# Mutating a nanobody against bacterial hemerythrin

Target, bacterial hemerythrin: MLKVDWSDNYSVGIDEIDNQHKKLFDILNILIESKELRIHSKNITNTLTKMVEYANYHFQTEEKYMLKYKYPEYALHKKEHKEFIKKTGHLCMATMEGNEMVPIELLTFLESWLVNHILKTDMKLKPFFLDKNIKQF

Starting nanobody (VHH): EVQLQASGGGLVQPGGSLRLSCAASGITISKYAMSWYRQAPGKQREVVATILIGGALLYQDSVEGRFTISRDMAKNTVYLQMNSLKPEDTAVYFCNAYSTDSGPRSYWGQGTQVTVSS

A model of the two together, with the target as the first chain:
């Protein structure tokens, strides 16, 4: 399973959002590395907790500005955010009991979901905020 | 010394409600993932609800929509509001504070018994 490296094609044109996406990739890459080393530890649980918490913080940032600037697809975008938090949160809770490994299928899902969300759903923010001449919040 | 004091359990009829409280001392609950676990007779202890440091609310599927976890930072207390209780909810309920950075992996309170019976 390959790490996700940042490149300019992920940019949505807003520095705060791009920096937060980079941090999400960093956390995901830690999970990928931990799975490849077959680590059954508090570190996996802590990393999943950080993923859920940082994703929630990041989604709140996007939602705040979508509401401020009246982004027309806010409800559909927020629904994707809720689904990610729920799925990743259930995984995090399962690992808190200390007996769960992260299945490769779920880690593949998390990677695919994040990449697709950024390249498809978040990317729609780029023309919207560019039209409003907004490059930073 | 860290202490998690769980209270509010009791006997209730099916469809009833209870509110559990977990008063914490020795830690600041905003720095921990706070959870309620339950253990029914002859079963393994299971996580029921968690509130993460950033406020995200996570629920076991069997209680979602019926139970609500919350926290009061001023009282350093975590709550579990349990509505539409079923006999299957009968268990000892435990409060847990999960360490994300340092210290022991987690802190446990003593349990409080919840019994749902007609």
């Amino acid at each position: 399973m390959l790490k996700v490296d940042w490149s300019d094609n992920y940019s949505v044109g807003i520095d705060e959002i791009d920096n937060q996406h980079k941090k999400l990739f960093d956390i995901l890459n830690i999970l990928i590395e931990s799975k490849e080393l077959r680590i059954h530890s508090k570190n996996i649980t802590n990393t999943l907790t950080k993923m859920v918490e940082y994703a929630n913080y990041h989604f709140q940032t996007e939602e705040k500005y979508m509401l401020k600037y009246k982004y027309p697809e806010y409800a559909l975008h927020k629904k994707e955010h809720k689904e990610f938090i729920k799925k990743t949160g259930h995984l995090c809770m399962a690992t808190m009991e200390g007996n769960e490994m992260v299945p490769i299928e779920l880690l593949t899902f998390l990677e695919s979901w994040l990449v697709n969300h950024i390249l498809k759903t978040d990317m729609k923010l780029k023309p919207f905020f560019l039209d409003k001449n907004i490059k930073q919040f | 010394e860290v202490q998690l004091q769980a209270s509010g359990g009791g006997l209730v009829q099916p469809g009833g409600s209870l509110r559990l409280s977990c008063a914490a001392s020795g830690i600041t609950i905003s720095k921990y993932a706070m959870s309620w676990y339950r253990q029914a007779p002859g079963k393994q202890r299971e996580v029921v609800a968690t509130i993460l440091i950033g406020g995200a609310l996570l629920y076991q599927d069997s209680v979602e929509g019926r139970f609500t976890i919350s926290r009061d930072m001023a009282k350093n207390t975590v709550y579990l509001q349990m509505n539409s209780l079923k006999p299957e909810d009968t268990a000892v309920y435990f409060c847990n504070a999960y360490s994300t950075d340092s210290g022991p992996r987690s802190y446990w309170g003593q349990g409080t018994q919840v019994t749902v019976s007609s």

The site is mostly helical. One stretch of the target, Lys42 to Asn56, is largely polar, while another, Lys86 to Glu97, carries a nonpolar patch around Gly89 and Met93. The starting binder lays CDR2 across both, with CDR3 on the first and framework residues on the second. Numbering is sequential along each chain and follows no antibody scheme.

All structures and changes in binding here are computed, not measured. Each mutant is built on the best design so far, the incumbent, and compared with it. Mutations are always in the binder.

## 1. Leu58Phe + Thr100Arg

Leu58 in CDR2 rests on target Gly89 and Met93, and Thr100 in CDR3 makes a backbone hydrogen bond to target Asn46. The pair greatly weakens predicted affinity. No reliable pose emerges. Either larger side chain may crowd the helix it faces, but their effects cannot be separated.

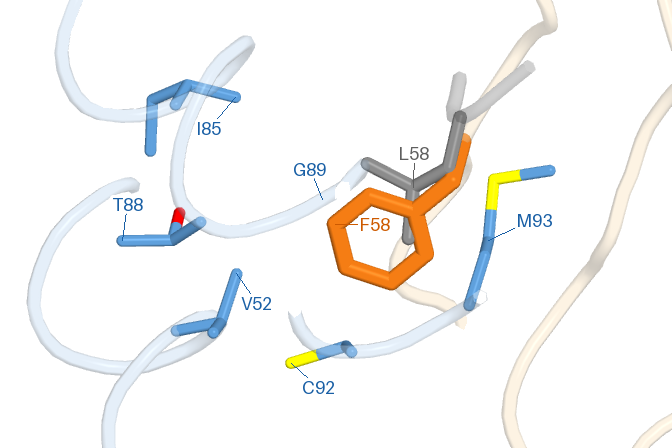
Leu58Phe near target Gly89, Cys92 and Met93, with the old side chain gray, the new one orange and target residues blue. Here and below, any dashes link polar atoms that lie close in one sampled model; the description keeps to bonds found in a majority of the models.

## 2. Ala56Gln + Leu58Val

In CDR2, Ala56 grazes target Val52, while Leu58 covers target Gly89 and Met93. Against the incumbent, this mutant ranks far lower for predicted binding. Its placement is uncertain. Glutamine may need too much room, or valine, which branches near the backbone, may fit poorly.

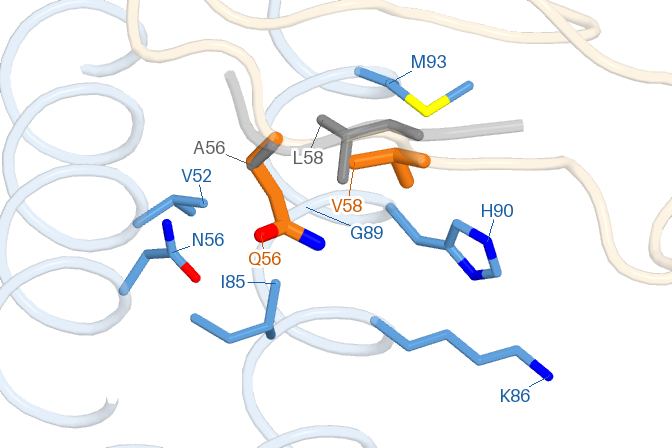
Ala56Gln + Leu58Val near target Val52, Asn56, Gly89 and Met93.

## 3. Leu52Phe + Leu58Ala

Leu52 in CDR2 lies against target Thr49, Val52 and Glu53, and Leu58 against target Gly89 and Met93. Modelled binding improves, and this mutant becomes the incumbent.

Phe52 keeps the leucine's partners and also reaches target Gly89, Cys92 and Met96, bridging both stretches of the site. Ala58 retains its position's contacts. Elsewhere, binder Gly54 gains a backbone hydrogen bond to target Asn56, binder Ala56 settles against that same residue, and binder Val47 meets target Glu97. The ring plausibly fills a nonpolar hollow while alanine lets the loop sit closer, though neither mutation is tested alone.

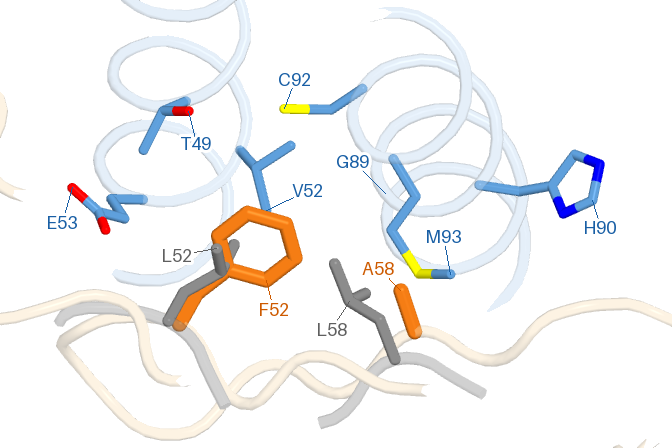
Leu52Phe + Leu58Ala near target Thr49, Val52, Gly89, Cys92 and Met93.

## 4. Thr50Trp + Tyr98Asp

Thr50 in CDR2 touches target Met93. Tyr98 in CDR3 lies along target Thr45, Asn46 and Thr49, hydrogen bonding to the Asn46 backbone. The pair is predicted to be highly detrimental to binding. No convincing complex forms, perhaps because tryptophan overfills its space or short, charged aspartate cannot replace the ring.

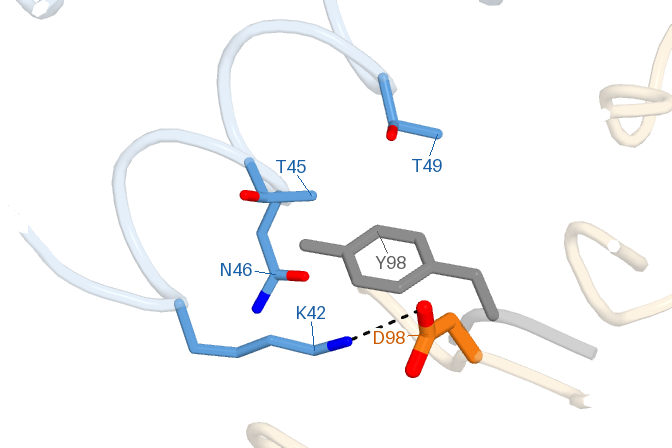
Tyr98Asp near target Lys42, Thr45, Asn46 and Thr49.

## 5. Tyr98Leu + Thr100Ser

Tyr98 and Thr100 share target Asn46 and Thr49, with the tyrosine also reaching target Thr45 and the threonine target Lys50. The computed binding outlook is negative. Leu98 only brushes target Thr45 and Asn46, and Ser100 only Asn46. The smaller side chains apparently loosen CDR3's hold on this helix.

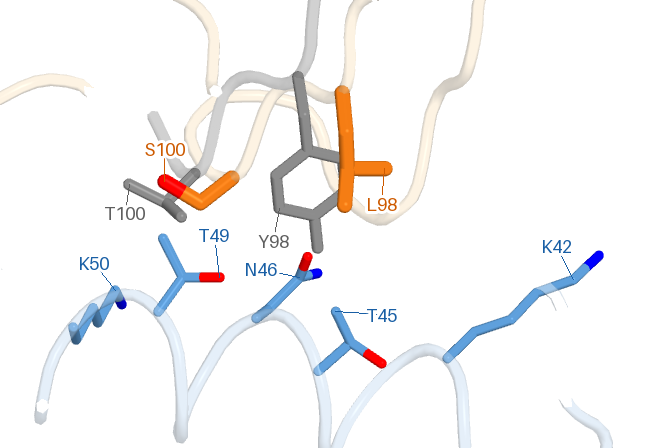
Tyr98Leu + Thr100Ser near target Thr45, Asn46, Thr49 and Lys50.

## 6. Ser35Ile + Ala58Arg

Ser35 in CDR1 just reaches target Met96, and Ala58 sits on target Gly89 and Met93. The expected consequence is much weaker binding. The mutant has no dependable pose. A long, charged arginine seems ill suited to a close nonpolar contact, although isoleucine may contribute.

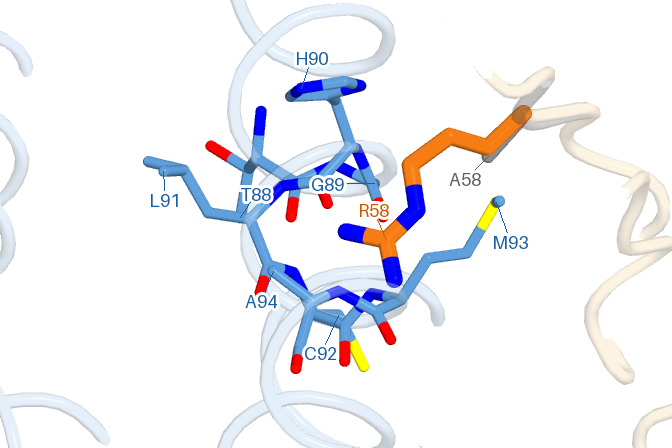
Ala58Arg overlaid on the incumbent's pose, near target Gly89, His90 and Met93.

## 7. Thr50Arg + Ala56Ser

Thr50 leans on target Met93, and Ala56 on target Asn56. These mutations sharply reduce predicted affinity. With no trustworthy pose to inspect, one guess is that burying arginine's charge beside methionine is costly. The serine cannot be excluded as a cause.

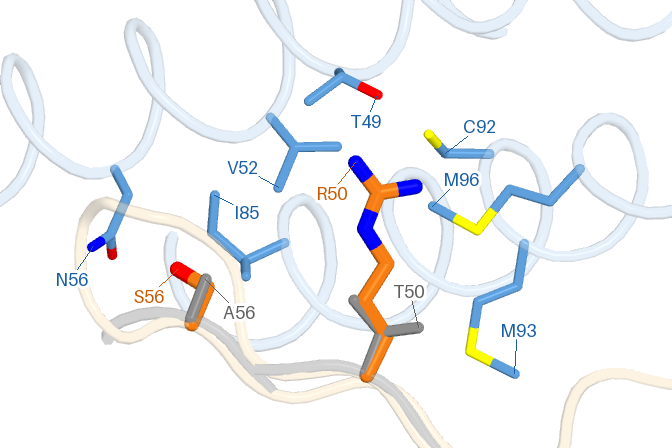
Thr50Arg + Ala56Ser overlaid on the incumbent's pose, near target Asn56, Met93 and Met96.

## 8. Phe52Tyr + Pro104Phe

Phe52 spans the site from target Val52 to Cys92 and Met96, while Pro104 in CDR3 has no steady partner. This mutant ranks far below the incumbent for modelled binding. It cannot be placed reliably. Tyrosine's hydroxyl may be hard to bury, and losing proline may alter the loop.

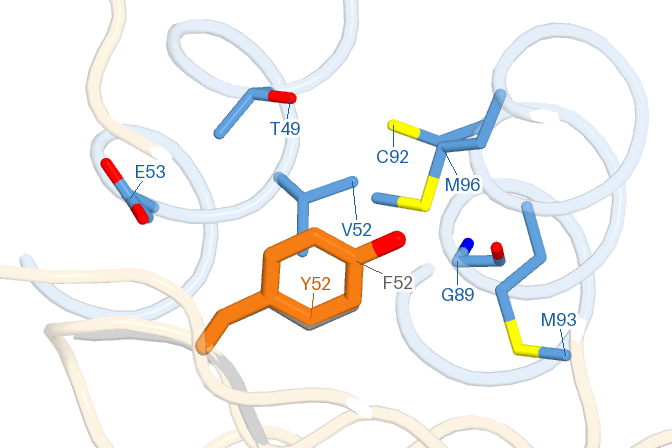
Phe52Tyr overlaid on the incumbent's pose, near target Val52, Gly89, Cys92 and Met96.

## 9. Phe52Arg + Pro104Leu

Phe52 has nonpolar neighbours in target Val52, Cys92 and Met96, and Pro104 makes no lasting contact. Predicted binding is severely impaired. No clear pose results. Arginine would put a charge where the ring sits, a plausible cause, though the leucine's part is unknown.

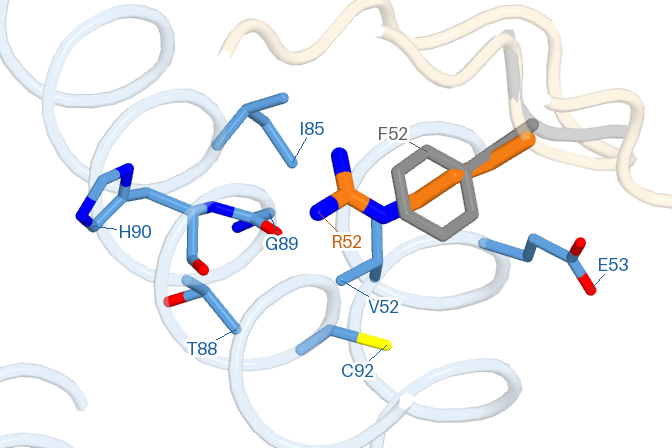
Phe52Arg overlaid on the incumbent's pose, near target Val52, Glu53, Gly89 and Cys92.

## 10. Ile53Lys + Pro104Thr

Ile53 in CDR2 touches target Glu53 and makes a backbone hydrogen bond to it. Pro104 has no regular target contact. The pair is predicted to be highly beneficial, and both mutations join the incumbent.

Lys53 keeps the same contacts, and Thr104 grazes target Asn46, so contacts alone do not explain the gain. Lysine may complement the glutamate's charge, although no salt bridge appears, and threonine may let CDR3 relax.

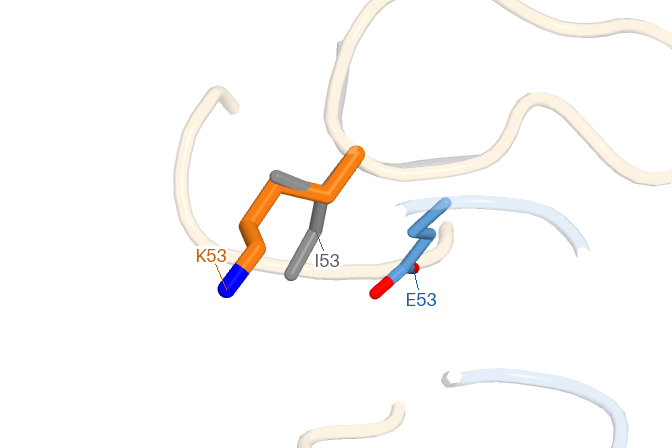
Ile53Lys beside target Glu53.

## 11. Tyr98Gln + Gly103Tyr

Tyr98 now rests on target Asn46 and Thr49, while Gly103, also in CDR3, has no steady partner. The modelled outlook for binding is negative. Gln98 merely skims target Thr45, and Tyr103 finds no lasting contact. The new ring apparently does not make up for the one lost.

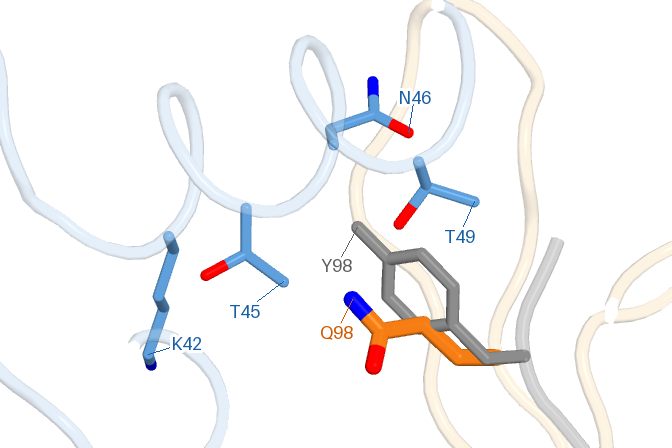
Tyr98Gln near target Thr45, Asn46 and Thr49.

## 12. Gly54Ala + Gly103Arg

Gly54 in CDR2 hydrogen bonds through its backbone to target Asn56, and Gly103 makes no consistent contact. The predicted consequence is greatly weakened binding. Ala54 keeps the bond and Arg103 gains no partner, but binder Thr100 loses target Lys50. That hardly explains so large a drop, and either loop may need glycine's backbone freedom.

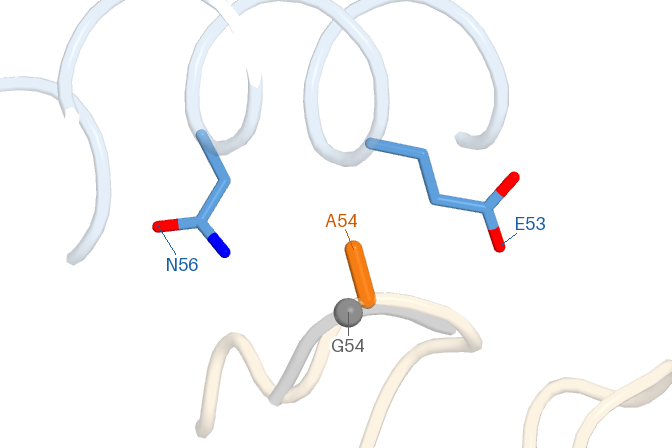
Gly54Ala near target Glu53 and Asn56.

## 13. Ser99Lys + Thr104Ser

Ser99 and Thr104 in CDR3 both lightly touch target Asn46. The pair leaves predicted affinity about as it is, and the incumbent stays. Lys99 has no steady contact, and Ser104 brushes target Lys42 and Asn46. Both positions seem peripheral.

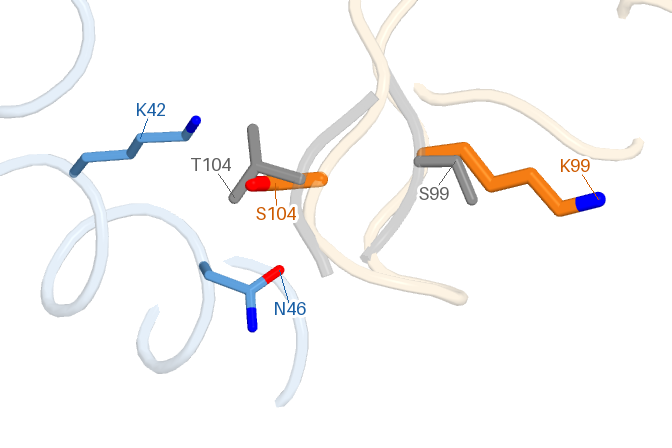
Ser99Lys + Thr104Ser near target Lys42 and Asn46.

## 14. Ser99Gln + Gly103His

Ser99 grazes target Asn46, and Gly103 has no regular partner. The mutant ranks about level with the incumbent for computed binding and is not kept. Neither new residue engages the target steadily. Glycine thus seems dispensable at 103, which points to Ala54 or specifically to arginine in mutant 12.

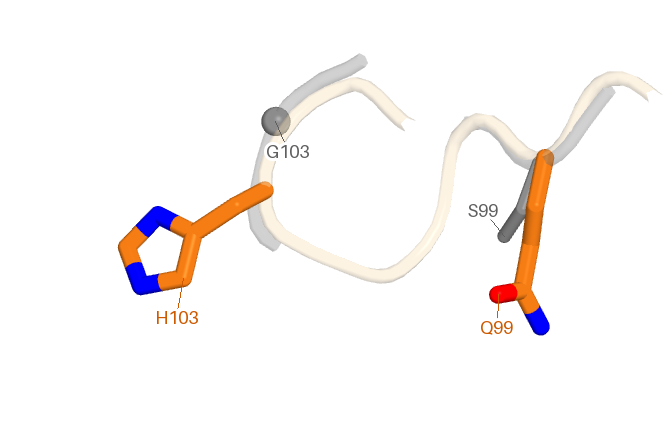
Ser99Gln + Gly103His, with no target residue near enough to draw.

## 15. Phe52Tyr + Tyr59Arg

Phe52's partners include target Cys92 and Met96, while Tyr59 in CDR2 skims target His90 and Met93. Expected binding is badly impaired. Tyr52 hydrogen bonds to the backbone of target Gly89 and meets Met93, but gives up Cys92 and Met96. Binder Glu64 also loses its salt bridge to target Lys86. Satisfying the hydroxyl may pull the ring out of place, and Arg59 may disturb the charge pair.

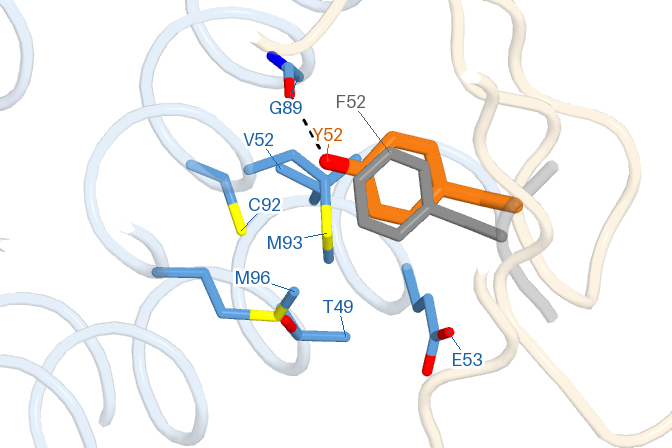
Phe52Tyr near target Gly89, Cys92, Met93 and Met96.

## 16. Phe52Tyr + Gly55Leu

Phe52 bridges target Val52 and Cys92, and Gly55 in CDR2 just touches target Asn56. The pair is computed to be strongly detrimental. No credible pose is found. Leucine may strain the glycine-rich turn, adding to any cost of the hydroxyl.

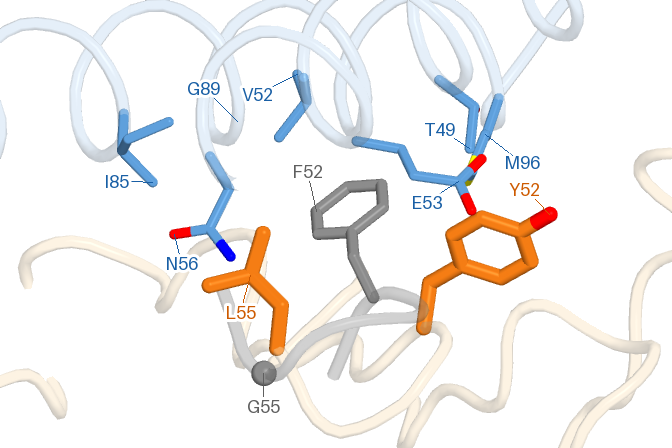
Phe52Tyr + Gly55Leu near target Val52, Asn56, Gly89 and Met96.

## 17. Lys53Ser + Gly54Pro

Lys53 lies against target Glu53 and bonds to it through the backbone, while Gly54's backbone bonds to target Asn56. The predicted binding outlook is strongly negative. Both hydrogen bonds disappear. Pro54 presses on target Glu53, which Ser53 scarcely reaches and binder Phe52 no longer contacts. Proline, rigid and without an amide hydrogen, probably reshapes the turn, though losing lysine may also matter.

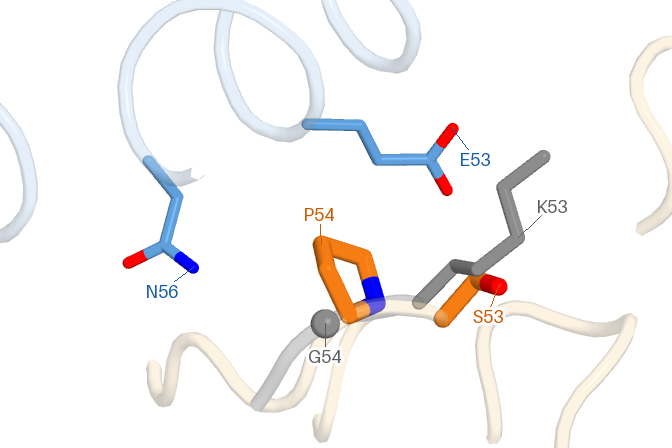
Lys53Ser + Gly54Pro near target Glu53 and Asn56.

## 18. Phe52Tyr + Tyr98Lys

Phe52 reaches across to target Cys92 and Met96, and Tyr98 covers target Asn46 and Thr49. The modelled consequence is far weaker binding. Tyr52 again trades those two partners for target Met93 and a bond to the Gly89 backbone. Lys98 moves to target Met93 and forms a salt bridge with Glu97. Binder Val47 and Gly54 lose their backbone hydrogen bonds, and binder Thr100 loses target Asn46. The new polar contacts seem to come at the expense of the overall fit.

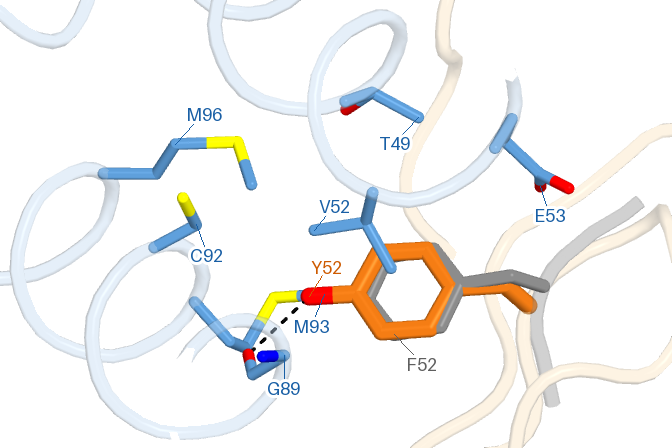
Phe52Tyr near target Thr49, Val52, Gly89 and Met93.

## What this target wants

The best design is mutant 10, carrying Leu52Phe + Ile53Lys + Leu58Ala + Pro104Thr. It has a confidently modelled interface and is predicted to bind far better than the start.

Final sequence: EVQLQASGGGLVQPGGSLRLSCAASGITISKYAMSWYRQAPGKQREVVATIFKGGALAYQDSVEGRFTISRDMAKNTVYLQMNSLKPEDTAVYFCNAYSTDSGTRSYWGQGTQVTVSS

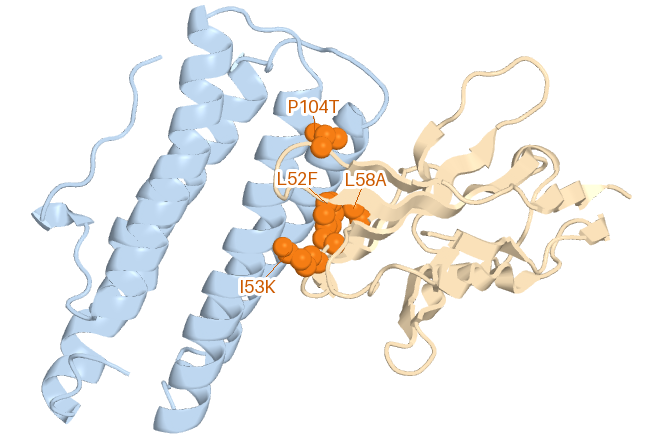
The final complex, with the target pale blue, the binder pale orange and side chains that differ from the start as orange spheres.

The predictions favor an interface centred on the binder's CDR2. Phe52 supplies a nonpolar ring between the target helices, with compact Thr50 and Ala58 against target Met93. Lys53 and Gly54 provide backbone hydrogen bonds to target Glu53 and Asn56, with small Ala56 alongside. In CDR3, aromatic Tyr98 and branched Thr100 cover target Asn46 and Thr49. Framework Val47, Asp61 and Glu64 add polar links to target Glu97, His90 and Lys86, respectively.

Because mutations come in pairs, rules for single positions remain inferences. The predictions tolerate some variation at binder positions 99, 103 and 104. They disfavor a hydroxyl or charge at 52, bulky residues at 50 and 58, replacing the glycines at 54 and 55, and removing the ring at 98, even in exchange for a salt bridge.